# Designing an antibody Fv against a 50S ribosomal protein L7ae-like protein

The target, a 50S ribosomal protein L7ae-like protein from Oscillospiraceae: MEDTHSLHPRVTGLRQTQKAVAKGLAARVYLACDADPALTEPLAQLCRQAGIPVEQGITMSRLGQACRIDVGCAAAAELKPQ

The starting Fv, numbered sequentially along its heavy (H:) and light (L:) chains, with the prefixes reserved for binder residues: VH: EVQLVQSGPELKKPGASVKVSCKASGYNITDSNMNWVRQAPGQGLEWMGWIMTKFGAPTYADDFKGRFVFSLDTSVSTAYLQISSLKAEDTAVYYCERDSDSDNWGQGTLVTVSS VL: DIQVTQSPSSLSASVGDRVTITCITSTDVSDFFNWYQQKPGKVPKLLISGASKLQPGVPSRFSGSGSGTDFTLTISSLQPEDVATYYCLQDFSDIGTFGQGTKVEIK

Structure prediction before any mutation:
Amino acid sequence: MEDTHSLHPRVTGLRQTQKAVAKGLAARVYLACDADPALTEPLAQLCRQAGIPVEQGITMSRLGQACRIDVGCAAAAELKPQ
Amino acid sequence: EVQLVQSGPELKKPGASVKVSCKASGYNITDSNMNWVRQAPGQGLEWMGWIMTKFGAPTYADDFKGRFVFSLDTSVSTAYLQISSLKAEDTAVYYCERDSDSDNWGQGTLVTVSS
Amino acid sequence: DIQVTQSPSSLSASVGDRVTITCITSTDVSDFFNWYQQKPGKVPKLLISGASKLQPGVPSRFSGSGSGTDFTLTISSLQPEDVATYYCLQDFSDIGTFGQGTKVEIK
Repeated sequence: MEDTHSLHPRVTGLRQTQKAVAKGLAARVYLACDADPALTEPLAQLCRQAGIPVEQGITMSRLGQACRIDVGCAAAAELKPQ
Repeated sequence: EVQLVQSGPELKKPGASVKVSCKASGYNITDSNMNWVRQAPGQGLEWMGWIMTKFGAPTYADDFKGRFVFSLDTSVSTAYLQISSLKAEDTAVYYCERDSDSDNWGQGTLVTVSS
Repeated sequence: DIQVTQSPSSLSASVGDRVTITCITSTDVSDFFNWYQQKPGKVPKLLISGASKLQPGVPSRFSGSGSGTDFTLTISSLQPEDVATYYCLQDFSDIGTFGQGTKVEIK
């Protein structure tokens, strides 16, 4: 039986996640712990300045699976309710 | 009205450097990221990468890691593309493009590299 | 990296013909997919975003469809002003990928 608390990001990828954060649309951000820090740290800093929760305990492979893509994923976001 | 105005055409010899500017007006340049796109004469569009304008943090496509540098000067609302050690195959039109829901492109900058 | 294969590379059709252009991606990109029109000597113009959302000012004869890996741009009735090169773009990953382009001409 699948866990109903499974990760369900609404936006995937560093560029799309950063855009959602910049627009004030992101409720929570996931940054892959095995991604290159040069790619993820600027986004992490933006999230800290905006007060957005960041989860960093997930791998690129696992985050890619949660986003339902065949490749690893360095970042994803859940969006605020509309 | 949003505008991206790029610097004029450049004629360079192999081994030289060039710096293309892209001046943003009609919005705060740090409100949207900036993409860079290349088009060689008679060829298709090629995505080079982007810069996160809030912190000046560039991301490059694999083919553009090395000699290509994106930068930003927010005090003059201008994004830059610098290409070092120019080669003949760098001859192309270079576009800046605002990464937003709106369709905003610079007019393009032709860089010609010939001996 | 996500590859995008665009076909055909060129086509020639008569005014009033239905034209279709296809792009196939190497992985599922959901609906993060755009179509652009570029006339000679001009900057690219966005026609379709989100696979199917027609941009303001774009004639209704243009439409986009698809999701995942298979995407189609359709011109329902080709007009002389539609002579251009058309490009698709996957906008899902950190680095976008353009298709190689389709040059559309009038017979």

Every structure and outcome here is a computed prediction, not a laboratory measurement.

## Step 1. H:N35W/H:W50Q/H:A57M/H:D99Y

These swaps span all three heavy-chain CDRs. The starting design is the current lead, and it has no reliable pose, so the old residues have no known partners.

My read on this set is a probable loss in predicted affinity. The variant cannot be placed reliably either, so contacts offer no explanation. The swaps are dropped.

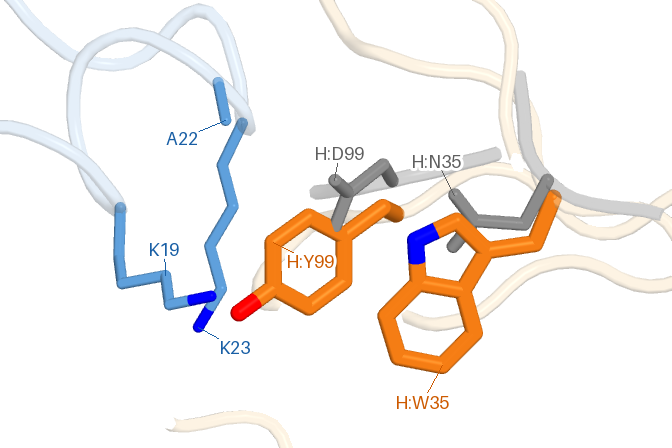
H:D99Y and H:N35W near target Lys19, Ala22 and Lys23, with the old binder laid onto the new pose, old side chains gray, new ones orange and target residues blue. These views use one predicted model apiece and draw its polar contacts as dashes; only those that persist from model to model count as bonds in the text.

## Step 2. H:D99R/L:D28S/L:F92M/L:S93G

This set reverses a charge in CDR-H3, removes one in CDR-L1 and makes CDR-L3 more flexible. None of the old residues has an established contact.

Applied to this binder, the set is predicted to be detrimental to binding. The pose remains uncertain and no single swap can be blamed. We keep the starting design.

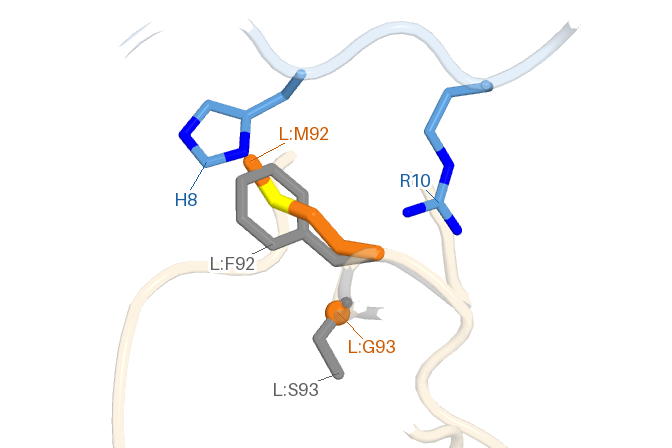
L:F92M and L:S93G near target His8 and Arg10, with the old binder laid onto the new pose.

## Step 3. H:D101L

H:Asp101 in CDR-H3, whose partners are unknown, becomes a hydrophobic residue of similar size.

When H:D101L is introduced into the current lead, predicted binding weakens. The lost charge may matter, but there is no dependable complex in which to check. The swap is discarded.

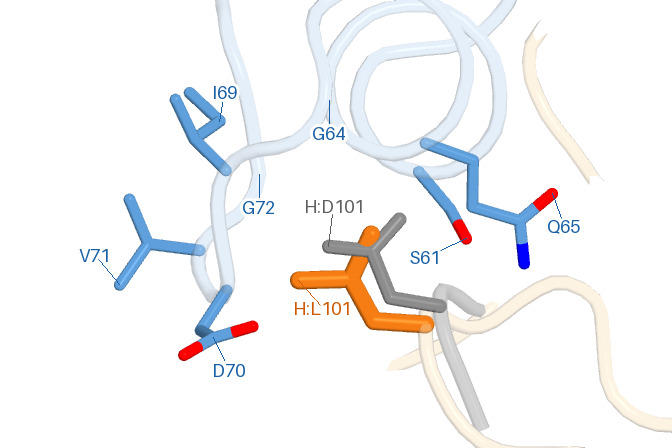
H:D101L near target Ser61, Gly64, Gln65 and Ile69 to Gly72, with the old binder laid onto the new pose.

## Step 4. H:D101I/L:F92V

H:Asp101 now becomes isoleucine, while L:Phe92 in CDR-L3 shrinks to valine. Neither old residue can be assigned a partner.

The complex bearing this pair is predicted to be looser than with the current lead. Again no trustworthy pose emerges to say why, and the starting design stays.

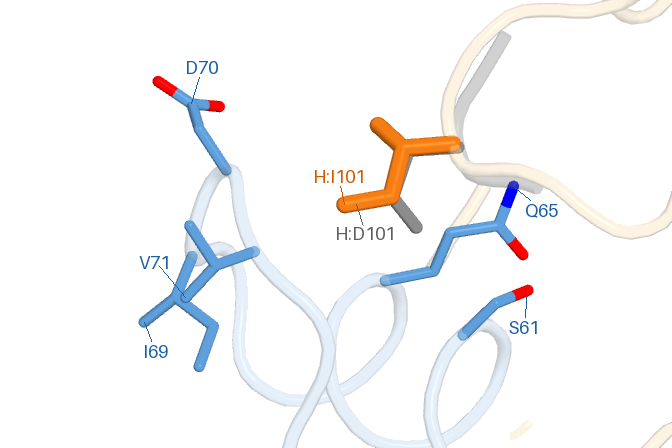
H:D101I near target Ser61, Gln65, Ile69, Asp70 and Val71, with the old binder laid onto the new pose.

## Step 5. H:D31S/H:S100I

CDR-H1 loses a negative charge and CDR-H3 gains a branched hydrophobic side chain. H:Asp31 and H:Ser100 have no defined contacts beforehand.

After these swaps, the predicted affinity is higher, and a credible pose appears. H:Ile100 rests against the target's helical Ala22 and Lys23, while H:Ser31 just grazes Ala22. An alanine methyl and a lysine's hydrocarbon stem make a plausible landing place for isoleucine, though this step cannot divide the credit. Both swaps enter the current lead.

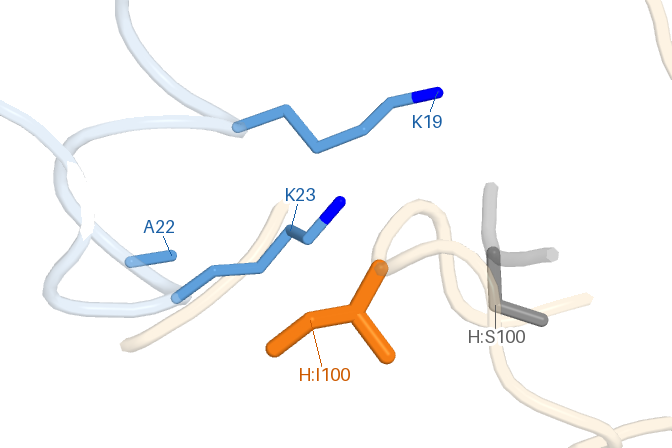
H:S100I with target Lys19, Ala22 and Lys23.

## Step 6. L:F32W/L:S93D

L:Phe32 in CDR-L1 lies against target Val11 and Gln16. L:Ser93 in CDR-L3 hydrogen-bonds through its backbone to target Arg15.

I read this pair as a probable large loss in predicted affinity. The binder no longer settles into a clear pose. Tryptophan may be too bulky, or aspartate may disturb a loop that already carries acidic residues. Neither is kept.

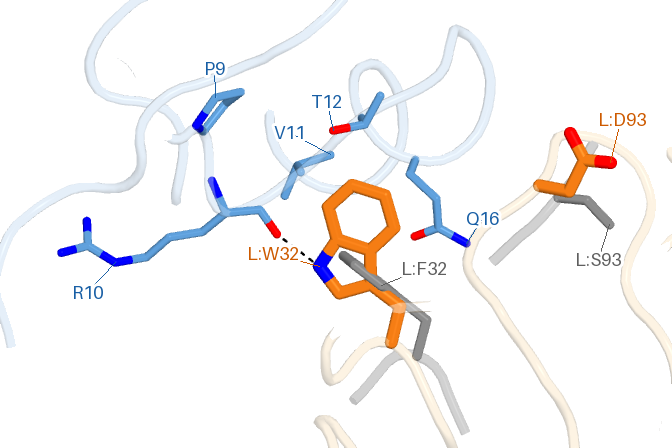
L:F32W and L:S93D with target Pro9, Arg10, Val11, Thr12 and Gln16.

## Step 7. H:N33G/H:M52F/L:S30D/L:D91E

H:Asn33 in CDR-H1 touches and hydrogen-bonds to target Gln18, and H:Met52 in CDR-H2 contacts Gln18 and Pro42. L:Ser30 in CDR-L1 has no consistent partner. L:Asp91 in CDR-L3 forms salt bridges with Arg15 and Lys19 and hydrogen bonds with Arg15 and Gln16.

In this binder, the combination is predicted to benefit binding. The pose shifts: H:Phe52 lies against Gln18, which H:Gly33 only brushes, and L:Asp30 gains a salt bridge to Arg10. L:Glu91 keeps its salt bridges and a backbone hydrogen bond to Gln16. Meanwhile, H:Asp101 loses its packing against Lys19 and its salt bridges to Lys19 and Lys23.

The new ion pair or the reseating could account for the gain, but no swap is isolated. All four go forward.

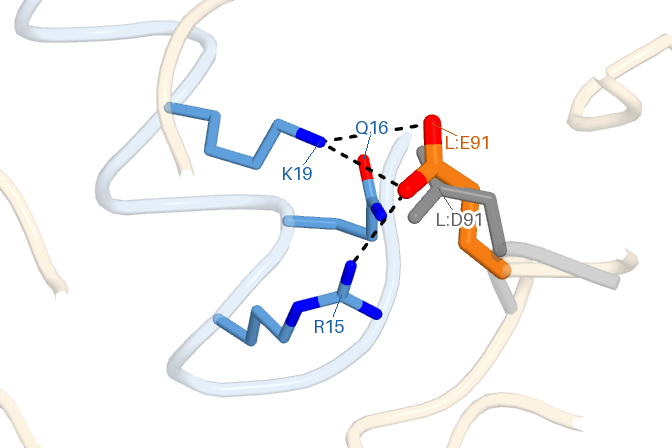
L:D91E with target Arg15, Gln16 and Lys19.

## Step 8. H:I100S

This swap restores the original serine in CDR-H3. H:Ile100 currently sits against target Ala22 and Lys23, and its backbone hydrogen-bonds to Lys23.

With H:I100S in the current lead, modelled binding is greatly weakened. H:Ser100 makes only a faint contact with Lys19, and a salt bridge gained between H:Asp101 and Lys23 does not compensate. This isolates one swap from step 5 and suggests that nonpolar bulk here anchors the loop. H:Ile100 stays.

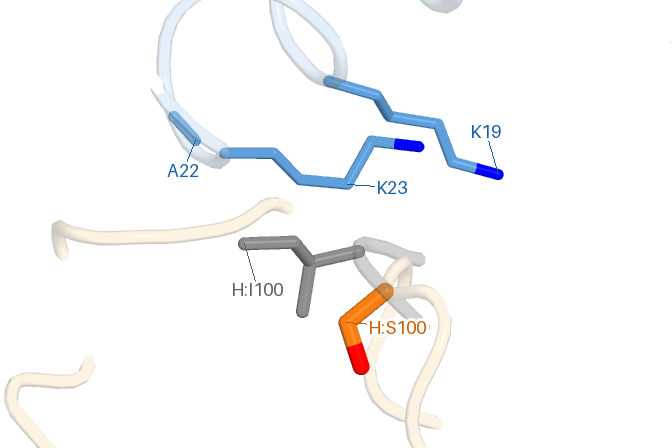
H:I100S with target Lys19, Ala22 and Lys23.

## Step 9. H:N35E

H:Asn35, at the end of CDR-H1, makes marginal contact with target Arg15. Glutamate is longer and negatively charged.

The complex bearing H:N35E is predicted to be looser than with the current lead. H:Glu35 does form a salt bridge with Arg15, and H:Trp50 gains contact with Gln18, but H:Asp99 stops packing against Arg15. That arginine already has acidic partners, so another may bring crowding and a cost for shedding water that outweigh the attraction. We retain H:Asn35.

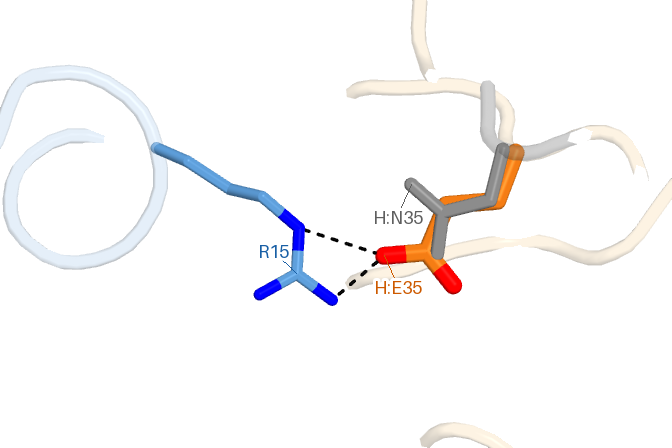
H:N35E with target Arg15.

## Step 10. H:D101E

H:Asp101 in CDR-H3 only just reaches target Lys23 in the current lead. Glutamate keeps the charge and adds a methylene.

After H:D101E, the expected affinity is much lower, and the pose becomes unreliable. So light a contact does not explain so large an effect. Since leucine and isoleucine variants also fared worse, aspartate may help shape the loop. The swap is rejected.

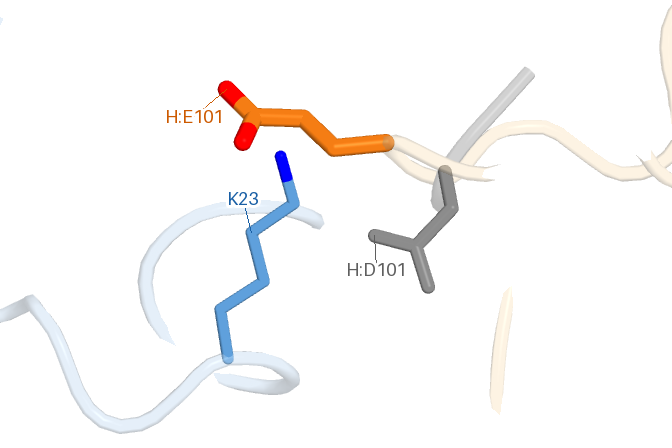
H:D101E near target Lys23, with the variant laid onto the earlier design's pose.

## Step 11. H:F55A

H:Phe55 in CDR-H2 has no stable contact with the target. Alanine removes its ring.

Here my read is a probable large gain in predicted affinity. H:Ala55 and H:Lys54 now rest on target Pro42, H:Phe52 reaches Leu43, and the backbone of H:Gly33 hydrogen-bonds to Gln18. The ring probably kept the loop from seating against the Pro42 helix. Trimming an idle side chain can thus help its neighbors, and H:F55A joins the current lead.

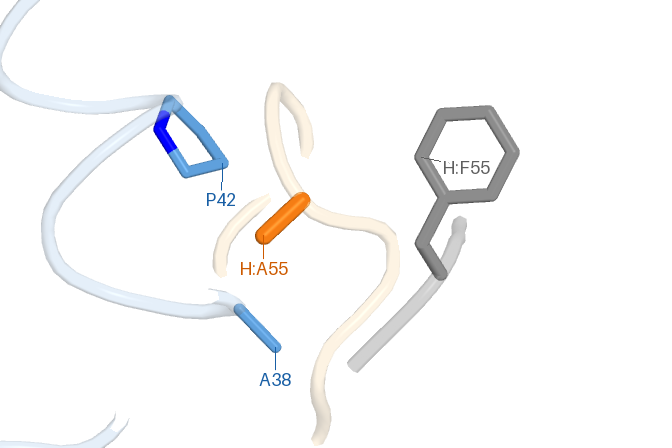
H:F55A near target Ala38 and Pro42, with the old binder laid onto the new pose.

## Step 12. H:W50R/L:F32S

Two aromatic residues become polar. H:Trp50 in CDR-H2 lies against target Leu14 and Arg15, and L:Phe32 against Val11 and Gln16.

Applied together, these swaps are predicted to be severely detrimental to binding. No dependable pose remains. Arginine would put a positive charge beside Arg15, and serine would leave Val11 uncovered. Either could be responsible, and both are dropped.

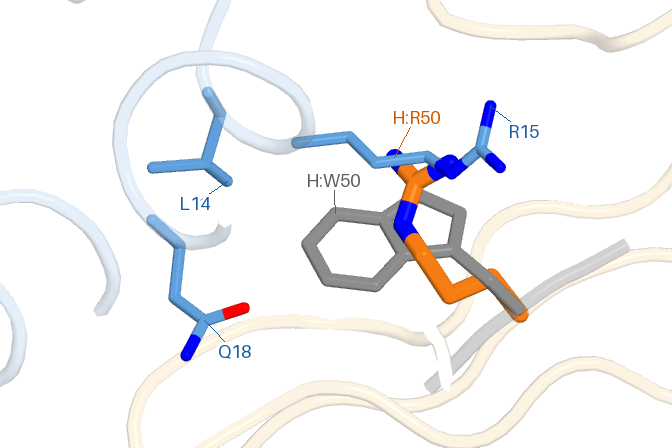
H:W50R near target Leu14, Arg15 and Gln18, with the variant laid onto the earlier design's pose.

## Step 13. H:F52L/H:D99E

H:Phe52 now fills a largely hydrophobic patch between two target helices, touching Leu14, Gln18, Pro42, Leu43 and Leu46. H:Asp99 in CDR-H3 lies against Arg15 and forms salt bridges with Arg15 and Lys19.

When this pair enters the current lead, predicted binding weakens sharply. H:Glu99 preserves the salt bridges and adds packing against Lys19, but H:Leu52 retains only Gln18 and Pro42. H:Thr53 picks up Pro42, while H:Lys54 loses Pro42 and Leu46, and H:Ala55 loses Pro42.

The contacts point toward leucine underfilling the patch, although the longer glutamate could also displace the binder. Neither swap goes forward.

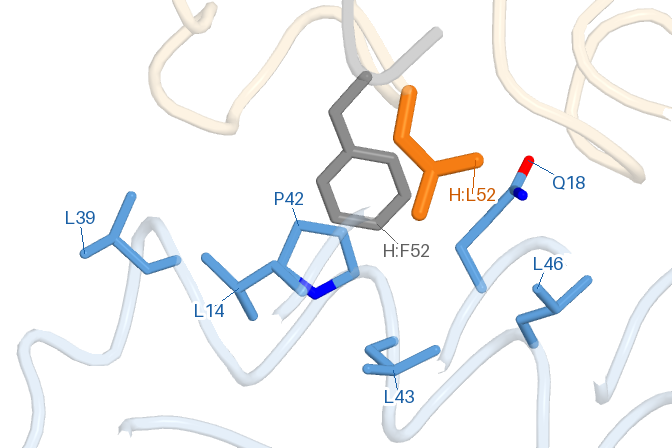
H:F52L with target Leu14, Gln18, Leu39, Pro42, Leu43 and Leu46.

## Step 14. H:D99M

H:Asp99, the salt-bridge partner of target Arg15 and Lys19, becomes an uncharged methionine.

The resulting complex is predicted to be far looser than with the current lead, and its pose is uncertain. Methionine cannot pair with those positive charges, which is the likely cause. Given step 13, aspartate's short length may matter too. H:Asp99 stays.

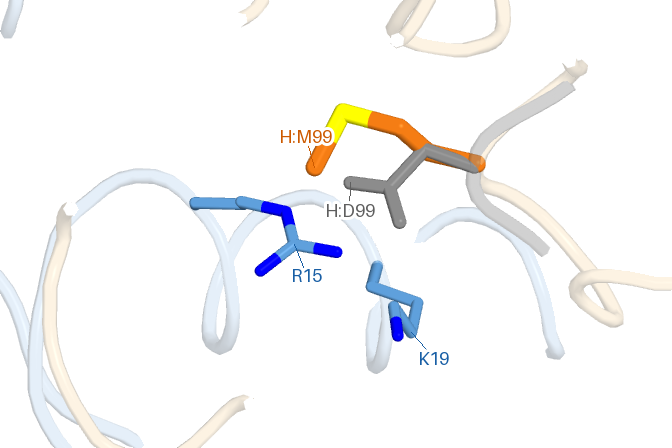
H:D99M near target Arg15 and Lys19, with the variant laid onto the earlier design's pose.

## Step 15. H:W50T/L:D94Y

H:Trp50 covers target Leu14 and Arg15. L:Asp94 in CDR-L3 sits against Gly13, Leu14 and Arg15 and hydrogen-bonds to the backbone of Leu14 and Arg15.

After these swaps, the computed affinity is much lower, and the binder cannot be placed reliably. Threonine offers little of tryptophan's surface. Tyrosine probably cannot replace a compact carboxylate at the start of a helix, where backbone NH groups are exposed. The two effects cannot be separated, and both swaps are discarded.

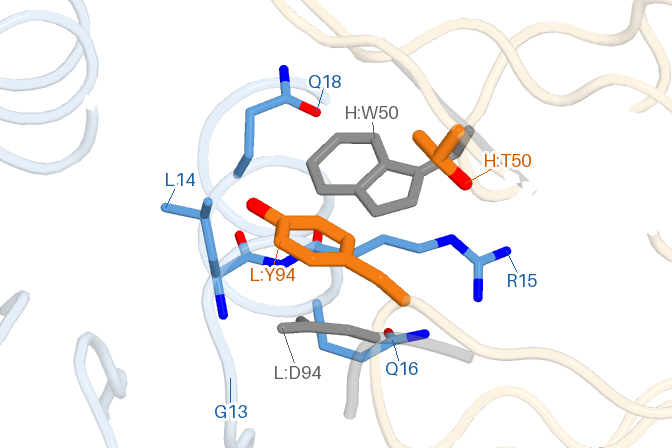
L:D94Y and H:W50T near target Gly13, Leu14, Arg15, Gln16 and Gln18, with the variant laid onto the earlier design's pose.

## The final design

The best design overall comes from step 11 and carries H:D31S/H:N33G/H:M52F/H:F55A/H:S100I/L:S30D/L:D91E. It has a well-defined modelled interface and is predicted to bind far better than the start.

Its sequence: VH: EVQLVQSGPELKKPGASVKVSCKASGYNITSSGMNWVRQAPGQGLEWMGWIFTKAGAPTYADDFKGRFVFSLDTSVSTAYLQISSLKAEDTAVYYCERDIDSDNWGQGTLVTVSS VL: DIQVTQSPSSLSASVGDRVTITCITSTDVDDFFNWYQQKPGKVPKLLISGASKLQPGVPSRFSGSGSGTDFTLTISSLQPEDVATYYCLQEFSDIGTFGQGTKVEIK

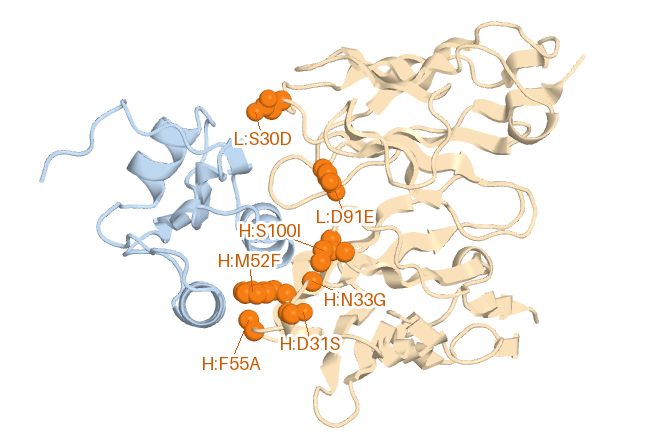
The whole final complex, with the target pale blue, the binder pale orange and side chains that differ from the start as orange spheres.

## What this target wants from a binder

The predictions favor acidic side chains along the target's basic helix. H:Asp99 and L:Glu91 pair with Arg15 and Lys19, H:Asp101 bridges Lys19 and Lys23 in the final model, and L:Asp94 meets the backbone at the helix's start. The salt bridge from L:Asp30 is not among the final contacts.

They also favor well-fitted nonpolar groups: H:Ile100 on Ala22, H:Phe52 in the Leu14, Leu43 and Leu46 patch, H:Trp50 and framework H:Trp47 against Arg15, L:Phe32 on Val11, and L:Phe92 on Ile69. Small residues suit the close approaches, with H:Ala55 at Pro42 and the backbones of H:Ser31 and H:Gly33 at Gln18.

Single swaps give the clearest predicted warnings: avoid a bulky ring at H:55, serine at H:100, removing the charge at H:99, lengthening H:Asp101, and an extra acid at H:35. Replacing H:Trp50, H:Phe52, L:Phe32 or L:Asp94 also looks unfavorable, though that evidence comes only from combined swaps.